Designing a nanobody against a Serratia glycosyltransferase 2-like protein

The target is a glycosyltransferase 2-like domain-containing protein from Serratia, of which the sequence used here may be one domain.

Target sequence: MNDFESNVTVAAAIIVKNEERCIARCIDSLLPLFQEIIVVDTGSTDNTLKILNGYLADGVKIFHTEWEDSFSKPRNLAISKSISNYIFLLMQMNMLFLQSMKFQRYL

Starting nanobody (VHH, 115 residues): EVQLVESGGGLVQAGESLRLSCAASGSTQRFFFWGWYRQPPGKQREGVAAIWRDDHKNYAESVKGRFAISKANAKNTVYLQMNSLRPEDTAVYYCKVKNQGTSYWGQGTQVTVSS

In silico complex, binder last:
């Protein structure tokens, strides 16, 4: 039927640290595809957070947690903060990784 | 089609408060989120605050603790309470919603803060 009137919502989640060179391009590529973009910063010290704050009214949720040598803490935080039916987890900026706590069927 | 009408702007002195309102018409759906942007004179438009359907809120670092975003779902309206205003808050303030991939912007309301 009409995808533009679908009740299904899809989020993308990104875990970032010190990605000032590519974070804007990454977010720009996601905005047309996802209604909710969740970014978990794990300790950026460059301009990453300043750039992300430029998107805060475009459907980008920004969270912070400490990096503890594992993706599980920032991943679980992103999942817990989503209000979407499905969430795609992007473990690295150059690759799209598909994972959802609510995902149970083929895309 | 969604239409957004901002109101509540004006000229105030530094340290004073203003409350902006943005009412939406043309859609009965609850939006996934509402955003406020501002465009300072001669500068690019920047995000100020956002509120999601679940009442999650984000603020620009420069306004945290001074501005508060809220919504009234029954009125299809979002508000921005701006306290402790500074001259650098001078800008045209816009509200925005996104509905099914399409962004809708209001016409903007001028806020001028004199020192």
């Amino acid at each position: 039927m009409n995808d533009f009137e679908s009740n299904v919502t899809v989020a993308a989640a990104i875990i970032v640290k010190n990605e000032e060179r590519c974070i804007a391009r990454c977010i720009d590529s996601l905005l047309p595809l996802f209604q909710e973009i969740i970014v978990v910063d794990t300790g950026s010290t460059d301009n990453t957070l300043k750039i992300l704050n430029g998107y805060l009214a475009d459907g980008v949720k920004i969270f912070h947690t400490e990096w503890e040598d594992s993706f599980s803490k920032p991943r679980n935080l992103a999942i817990s903060k989503s209000i979407s039916n499905y969430i795609f987890l992007l473990m690295q900026m150059n690759m799209l990784f598909l994972q959802s706590m609510k995902f149970q069927r083929y895309l | 089609e969604v239409q957004l009408v901002e109101s509540g702007g004006g000229l105030v002195q530094a340290g004073e408060s203003l409350r902006l309102s943005c009412a939406a018409s043309g859609s009965t759906q609850r939006f996934f989120f509402w955003g406020w942007y501002r465009q300072p004179p001669g500068k690019q438009r920047e995000g100020v605050a956002a509120i999601w359907r679940d009442d999650h809120k984000n603020y620009a670092e420069s306004v945290k603790g001074r501005f508060a975003i809220s919504k009234a779902n029954a009125k299809n309206t979002v508000y921005l309470q701006m306290n402790s205003l500074r001259p650098e808050d001078t800008a045209v303030y816009y509200c925005k919603v996104k509905n099914q991939g399409t962004s809708y912007w209001g016409q903007g309301t001028q806020v001028t803060v004199s020192s």

The site centres on the target's A57–G59 loop and the following strand, which carries K61 and F63. Nearby lie target T9, L31, Q35, E36 and I83. Numbering is sequential along each chain and follows no antibody scheme. The structures and all effects on binding described here are computed predictions, not measurements. Each step changes the current lead, initially the starting nanobody, and is judged against it.

Step 1. D54E/N58L is predicted to be strongly deleterious. In the binder's CDR2, D54 forms a salt bridge with target K61 and rests against target I83, while N58 only grazes target L56 and V60–I62. The variant cannot be placed reliably on the target. Glutamate keeps the charge but adds length, and leucine removes a polar amide, so either could be responsible.

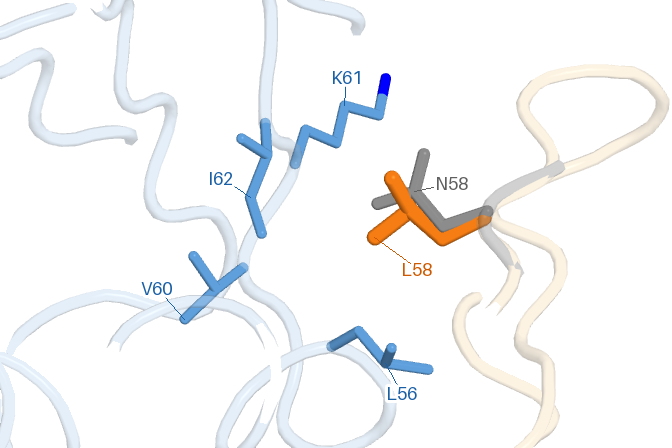
N58L is overlaid on the earlier pose, with the old side chain gray, the new one orange, and target L56, V60, K61 and I62 blue. Here and below, any dashes link polar atoms that lie close in one sampled model; a bond that most other predictions lack is treated as absent in the text.

Step 2. For F33H/D54Q, the prediction is strongly deleterious. Binder F33, in CDR1, covers target A57, D58 and G59. Histidine offers a smaller, more polar ring, and glutamine removes the charge facing target K61. No dependable binding mode remains, and the two effects cannot be separated.

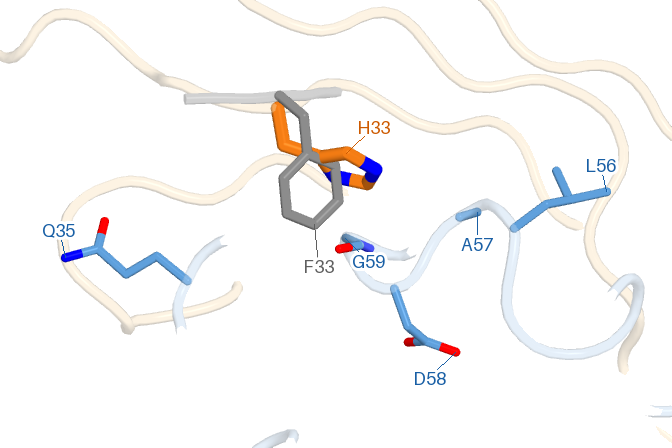
F33H is overlaid on the earlier pose beside target Q35 and L56–G59.

Step 3. F32S is predicted to be deleterious. The binder's F32 ring lies against target T9, Q35, E36 and I83, and with serine the arrangement of the complex becomes uncertain. This patch probably needs more nonpolar bulk than serine supplies.

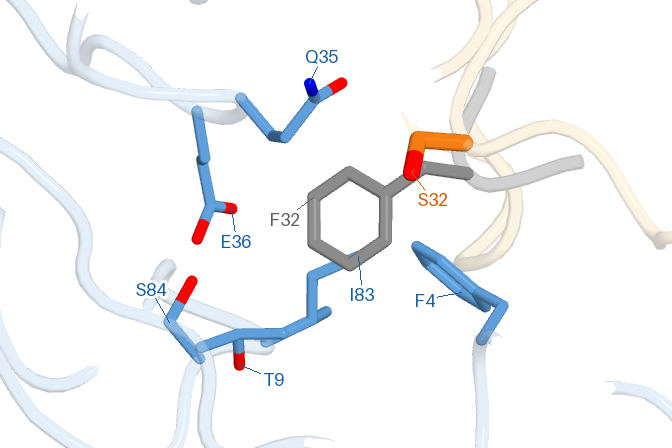
F32S is shown with target T9, Q35, E36 and I83.

Step 4. K98R is predicted to be beneficial. In the binder's CDR3, lysine donates a hydrogen bond to the backbone of target L31. Arginine keeps that bond, lies against the same residue and also bonds to the backbone of target F34 and D58. Its broad guanidinium group seems better suited to spanning separated carbonyls. Binder Y37 and N58 also gain bonds to the target backbone, and this variant becomes the current lead.

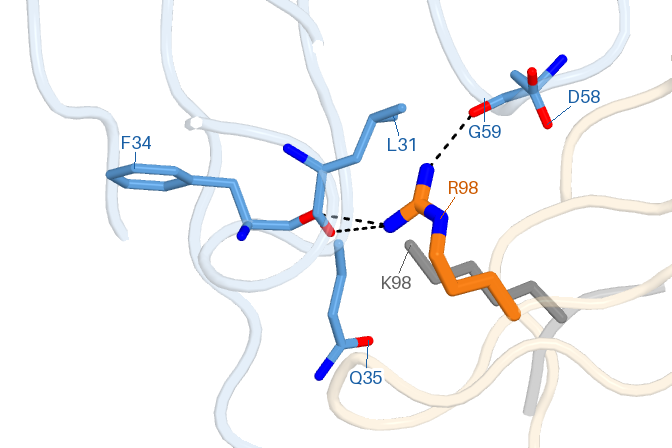
K98R is shown among target L31, F34, Q35, D58 and G59.

Step 5. F32Y/F33Y/N58L has a strongly deleterious predicted effect. Hydroxyls are added to binder rings that meet the target's I83 patch and D58–G59, while leucine removes an amide that now bonds to the backbone of target L56 and V60. No reliable complex emerges. Burying hydroxyls or losing those bonds could each be costly.

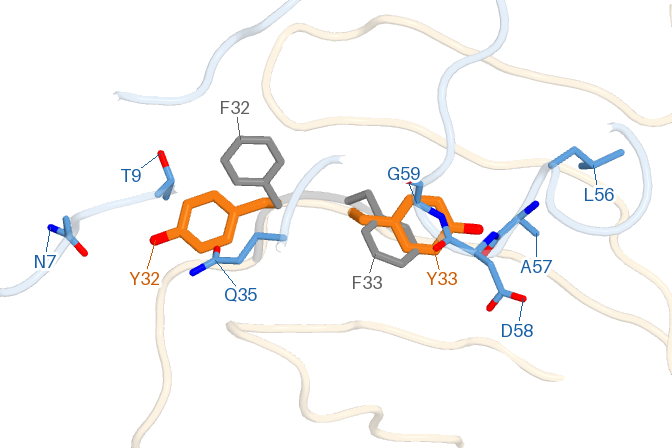
F32Y/F33Y is overlaid on the earlier pose near target T9, Q35 and L56–G59.

Step 6. On its own, D54L is predicted to be strongly deleterious. Leucine might suit target I83, but it cannot pair with target K61, and the binder finds no well-defined position. Charge may be only part of the explanation, since the glutamate variant in step 1 also fares badly, albeit with a second change. The short, polar form of aspartate may matter too.

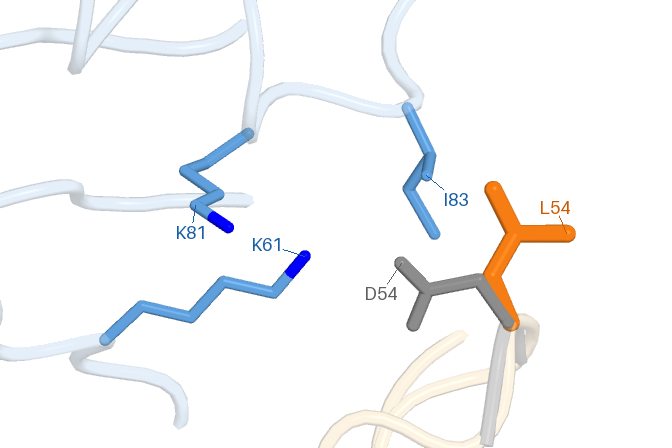
D54L is overlaid on the earlier pose near target K61, K81 and I83.

Step 7. F32I/S103R is predicted to be beneficial. Binder I32 keeps contact with target Q35, E36 and I83 but lets go of T9. Binder R103 forms a salt bridge with target D58, where serine had no lasting partner. Elsewhere in CDR3, R98 and N99 gain hydrogen bonds to target Q35, and Q100 to the backbone of target L33. Binder D54 loses its salt bridge, which therefore seems dispensable here. Neither change is tested alone, and both are carried forward.

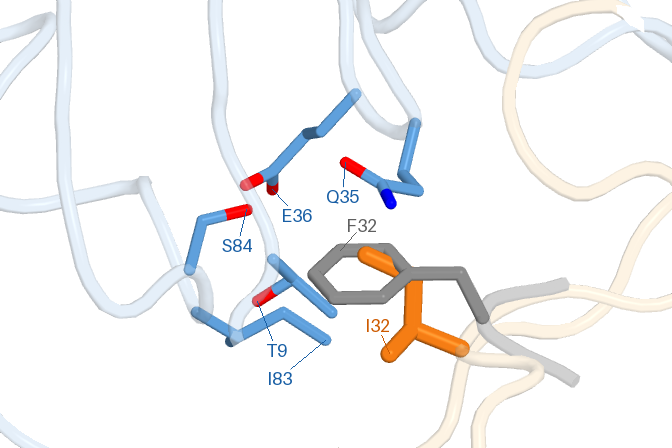
F32I is shown with target T9, Q35, E36, I83 and S84.

Step 8. The prediction for W52D/G101L is strongly deleterious. Binder W52 spreads across target E36, G59, K61 and I83, while binder G101 forms a main-chain hydrogen bond with target P32. Aspartate removes a broad ring and brings negative charge near target E36, and leucine may restrict the shape of CDR3. Either could explain why the variant has no trustworthy placement.

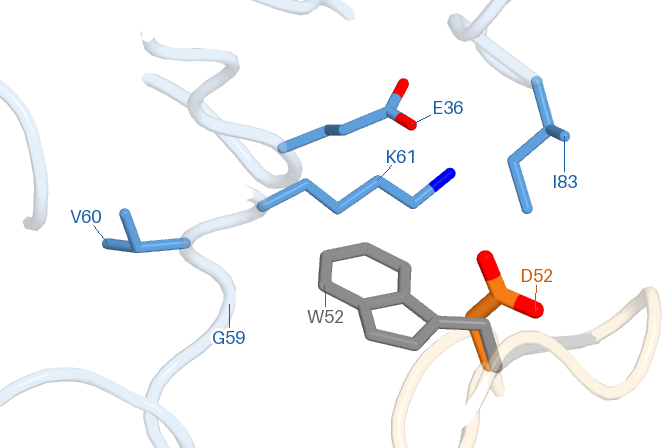
W52D is overlaid on the earlier pose beside target E36, G59–K61 and I83.

Step 9. T28V/N58Q is predicted to be beneficial. Binder position 28 makes no persistent contact before or after. Binder Q58 preserves the hydrogen bonds to the backbone of target L56 and V60 and extends them to I62. The longer reach of its amide is a plausible explanation, although an indirect effect of V28 cannot be excluded. Both changes enter the current lead.

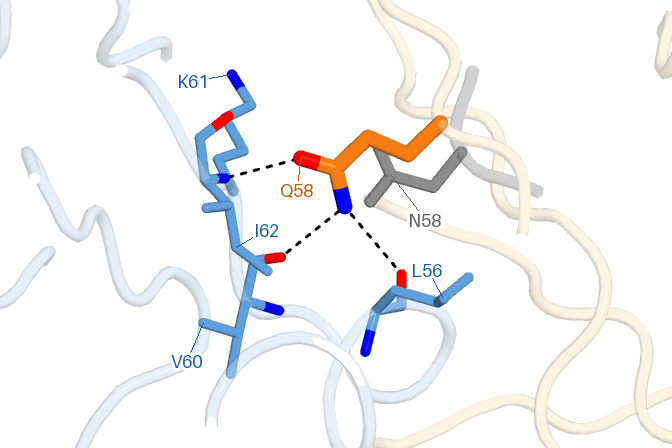
N58Q is shown alongside target L56, V60, K61 and I62.

Step 10. Y59F is predicted to be neutral. Either ring only brushes target L56, so the hydroxyl appears to contribute little to the interface. The current lead keeps Y59.

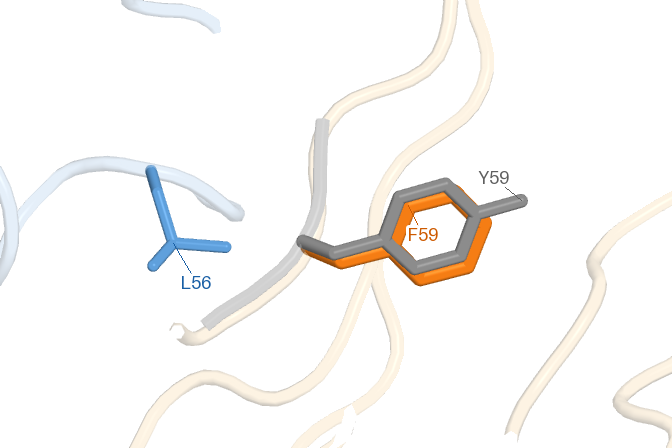
Y59F is shown next to target L56.

Step 11. Together, I32L/G35S/Q100F are predicted to be beneficial. Binder L32 trades contact with target E36 for T9. Where glycine scarcely reached target A57, binder S35 sits against it and bonds to its backbone. Binder F100 gives up a hydrogen bond to target L33 but extends its coverage from L33–Q35 to V10 and P32, a largely nonpolar surface that should suit a phenyl ring. All three changes are kept, with their separate contributions unknown.

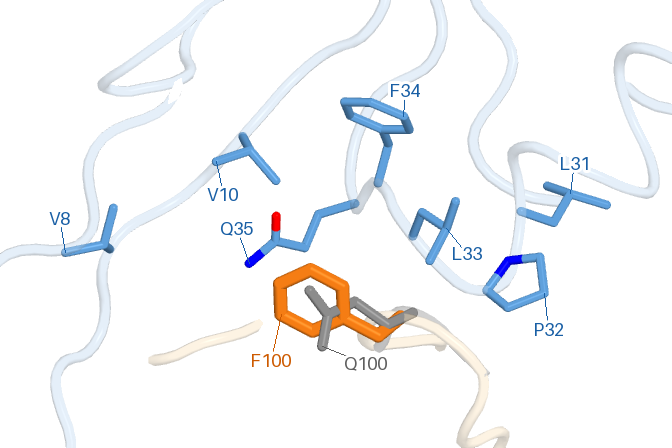
Q100F is shown against target V8, V10 and L31–Q35.

Step 12. R30Q/R53M is predicted to be deleterious. Binder position 30 has no stable partner either way. Binder M53 settles against target I83, which arginine hardly reached, and D54 regains its salt bridge. However, binder K96 loses its salt bridge to target D58, and R98 its bonds to target L31 and F34. These losses may outweigh the gains, though the local contacts do not explain why they occur.

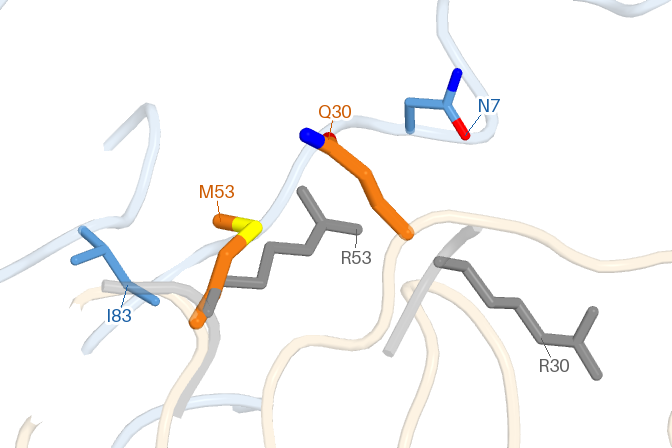
R30Q/R53M is shown with target N7 and I83.

Step 13. A strongly deleterious effect is predicted for W52T/F100V. Of tryptophan's partners, binder T52 retains only target K61, and V100 holds only target L33 and Q35. Binder L32 also parts from target T9 and I83. Shrinking both aromatic side chains probably sacrifices too much packing, but the cost cannot be divided between them.

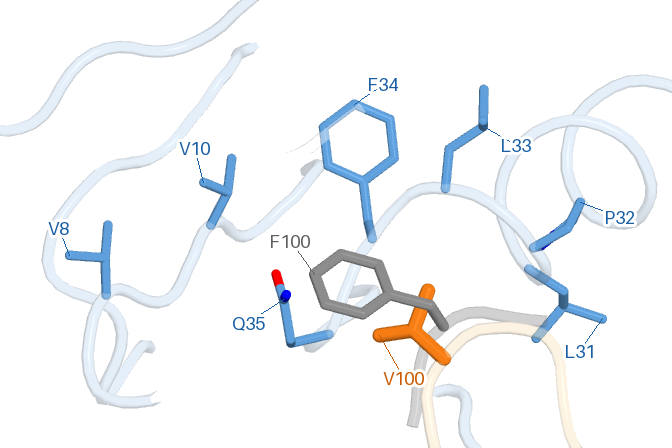
F100V is shown against target V8, V10 and L31–Q35.

Step 14. F33L is predicted to be deleterious. Phenylalanine lies on target D58 and G59, whereas leucine merely skims that loop. Binder L32 also loses target T9, and R98 its bonds to target L31 and F34. Hydrophobicity alone seems insufficient, perhaps because a flat ring fits better against the backbone exposed at a glycine.

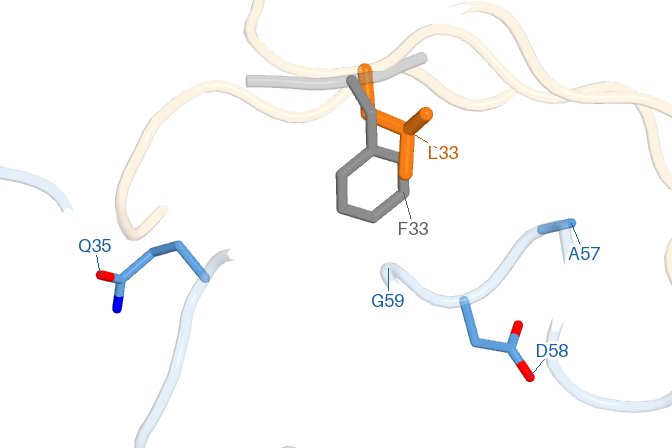
F33L is shown beside target Q35 and A57–G59.

Step 15. F33G/S35D/F100V is strongly deleterious in the prediction. Binder G33 loses hold of the target loop. Binder D35 still touches target A57 but lacks serine's hydrogen bond, and it brings an acid toward an already acidic loop. V100 moves to target F4 and N7–T9, while binder K96 loses its salt bridge and R98 some of its backbone bonds. The combination appears to shift the binder on the target.

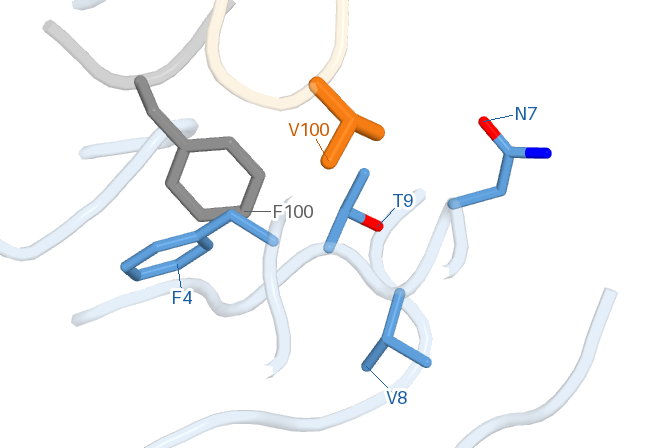
F100V is shown near target F4 and N7–T9, with the old binder overlaid on the new pose.

Step 16. S35H/K96W is predicted to be strongly deleterious. Binder H35 keeps the bond to the backbone of target A57, while W96 replaces the salt bridge to target D58 with packing against A57 and D58. Binder Y37, in the framework, loses its hold on target A57. Crowding and the lost charge are both plausible causes.

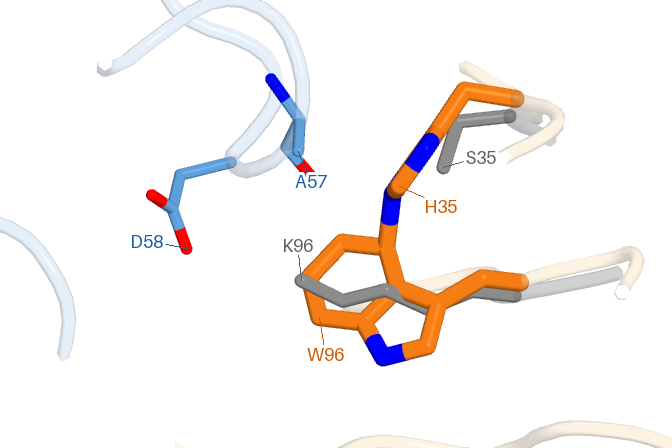
S35H/K96W is shown with target A57 and D58.

Step 17. For S35L, the predicted effect is strongly deleterious. Leucine touches target L56 as well as A57 but cannot make serine's hydrogen bond. Binder Y37 and Q58 also lose their bonds to the backbone of target A57 and L56, respectively. As glycine is tolerated here and the aspartate and histidine variants also fare poorly, the position probably has room only for a small residue.

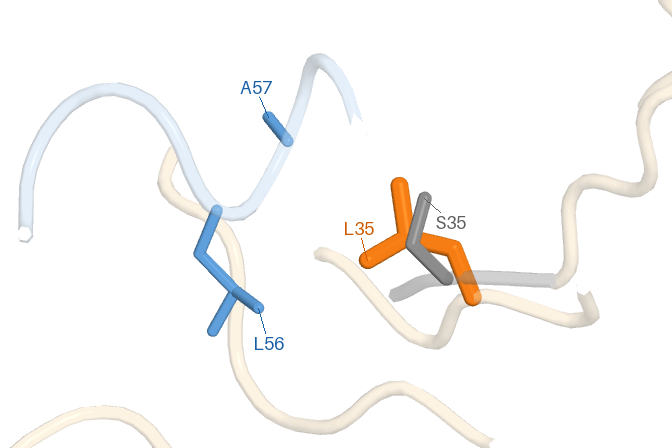
S35L is shown with target L56 and A57.

The best design is the lead from step 11, which carries T28V/F32L/G35S/N58Q/K98R/Q100F/S103R. It is predicted to be a large improvement on the starting nanobody, and its interface is modelled with confidence.

Final sequence: EVQLVESGGGLVQAGESLRLSCAASGSVQRFLFWSWYRQPPGKQREGVAAIWRDDHKQYAESVKGRFAISKANAKNTVYLQMNSLRPEDTAVYYCKVRNFGTRYWGQGTQVTVSS

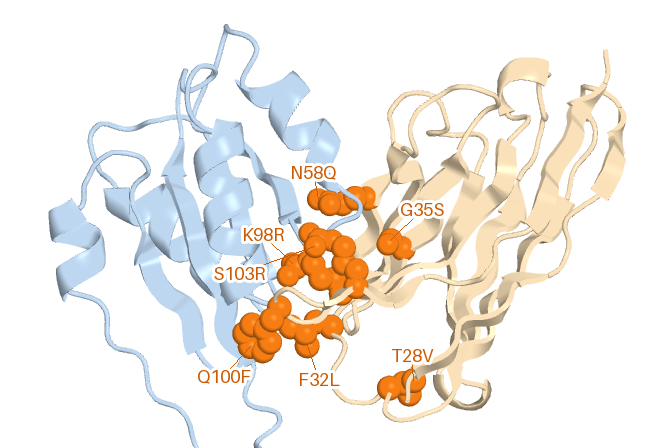
The final complex is shown with the target pale blue, the binder pale orange and the side chains that differ from the start as orange spheres.

Against this target, the predictions favor a binder that surrounds target D58 with positive charge, here from K96, R98 and R103, and that bonds to exposed backbone. Arginine at binder position 98 links the target's L31–Q35 stretch to D58, a small serine at 35 joins Y37 in holding target A57, and glutamine at 58 reaches target L56, V60 and I62.

Around these polar contacts, they favor aromatic rings at binder positions 33, 52 and 100 and a sizeable nonpolar residue at 32, with H56 lying on target K61 and F63. Aspartate is best retained at 54, even without its salt bridge. The support for positions 52, 58, 96, 100 and 103 comes only from combined changes and is less certain. The predictions argue against bulk at 35, serine at 32, leucine at 54, shrinking the aromatic rings, and gaining local packing at the expense of the backbone hydrogen bonds or salt bridges around the target's D58 loop.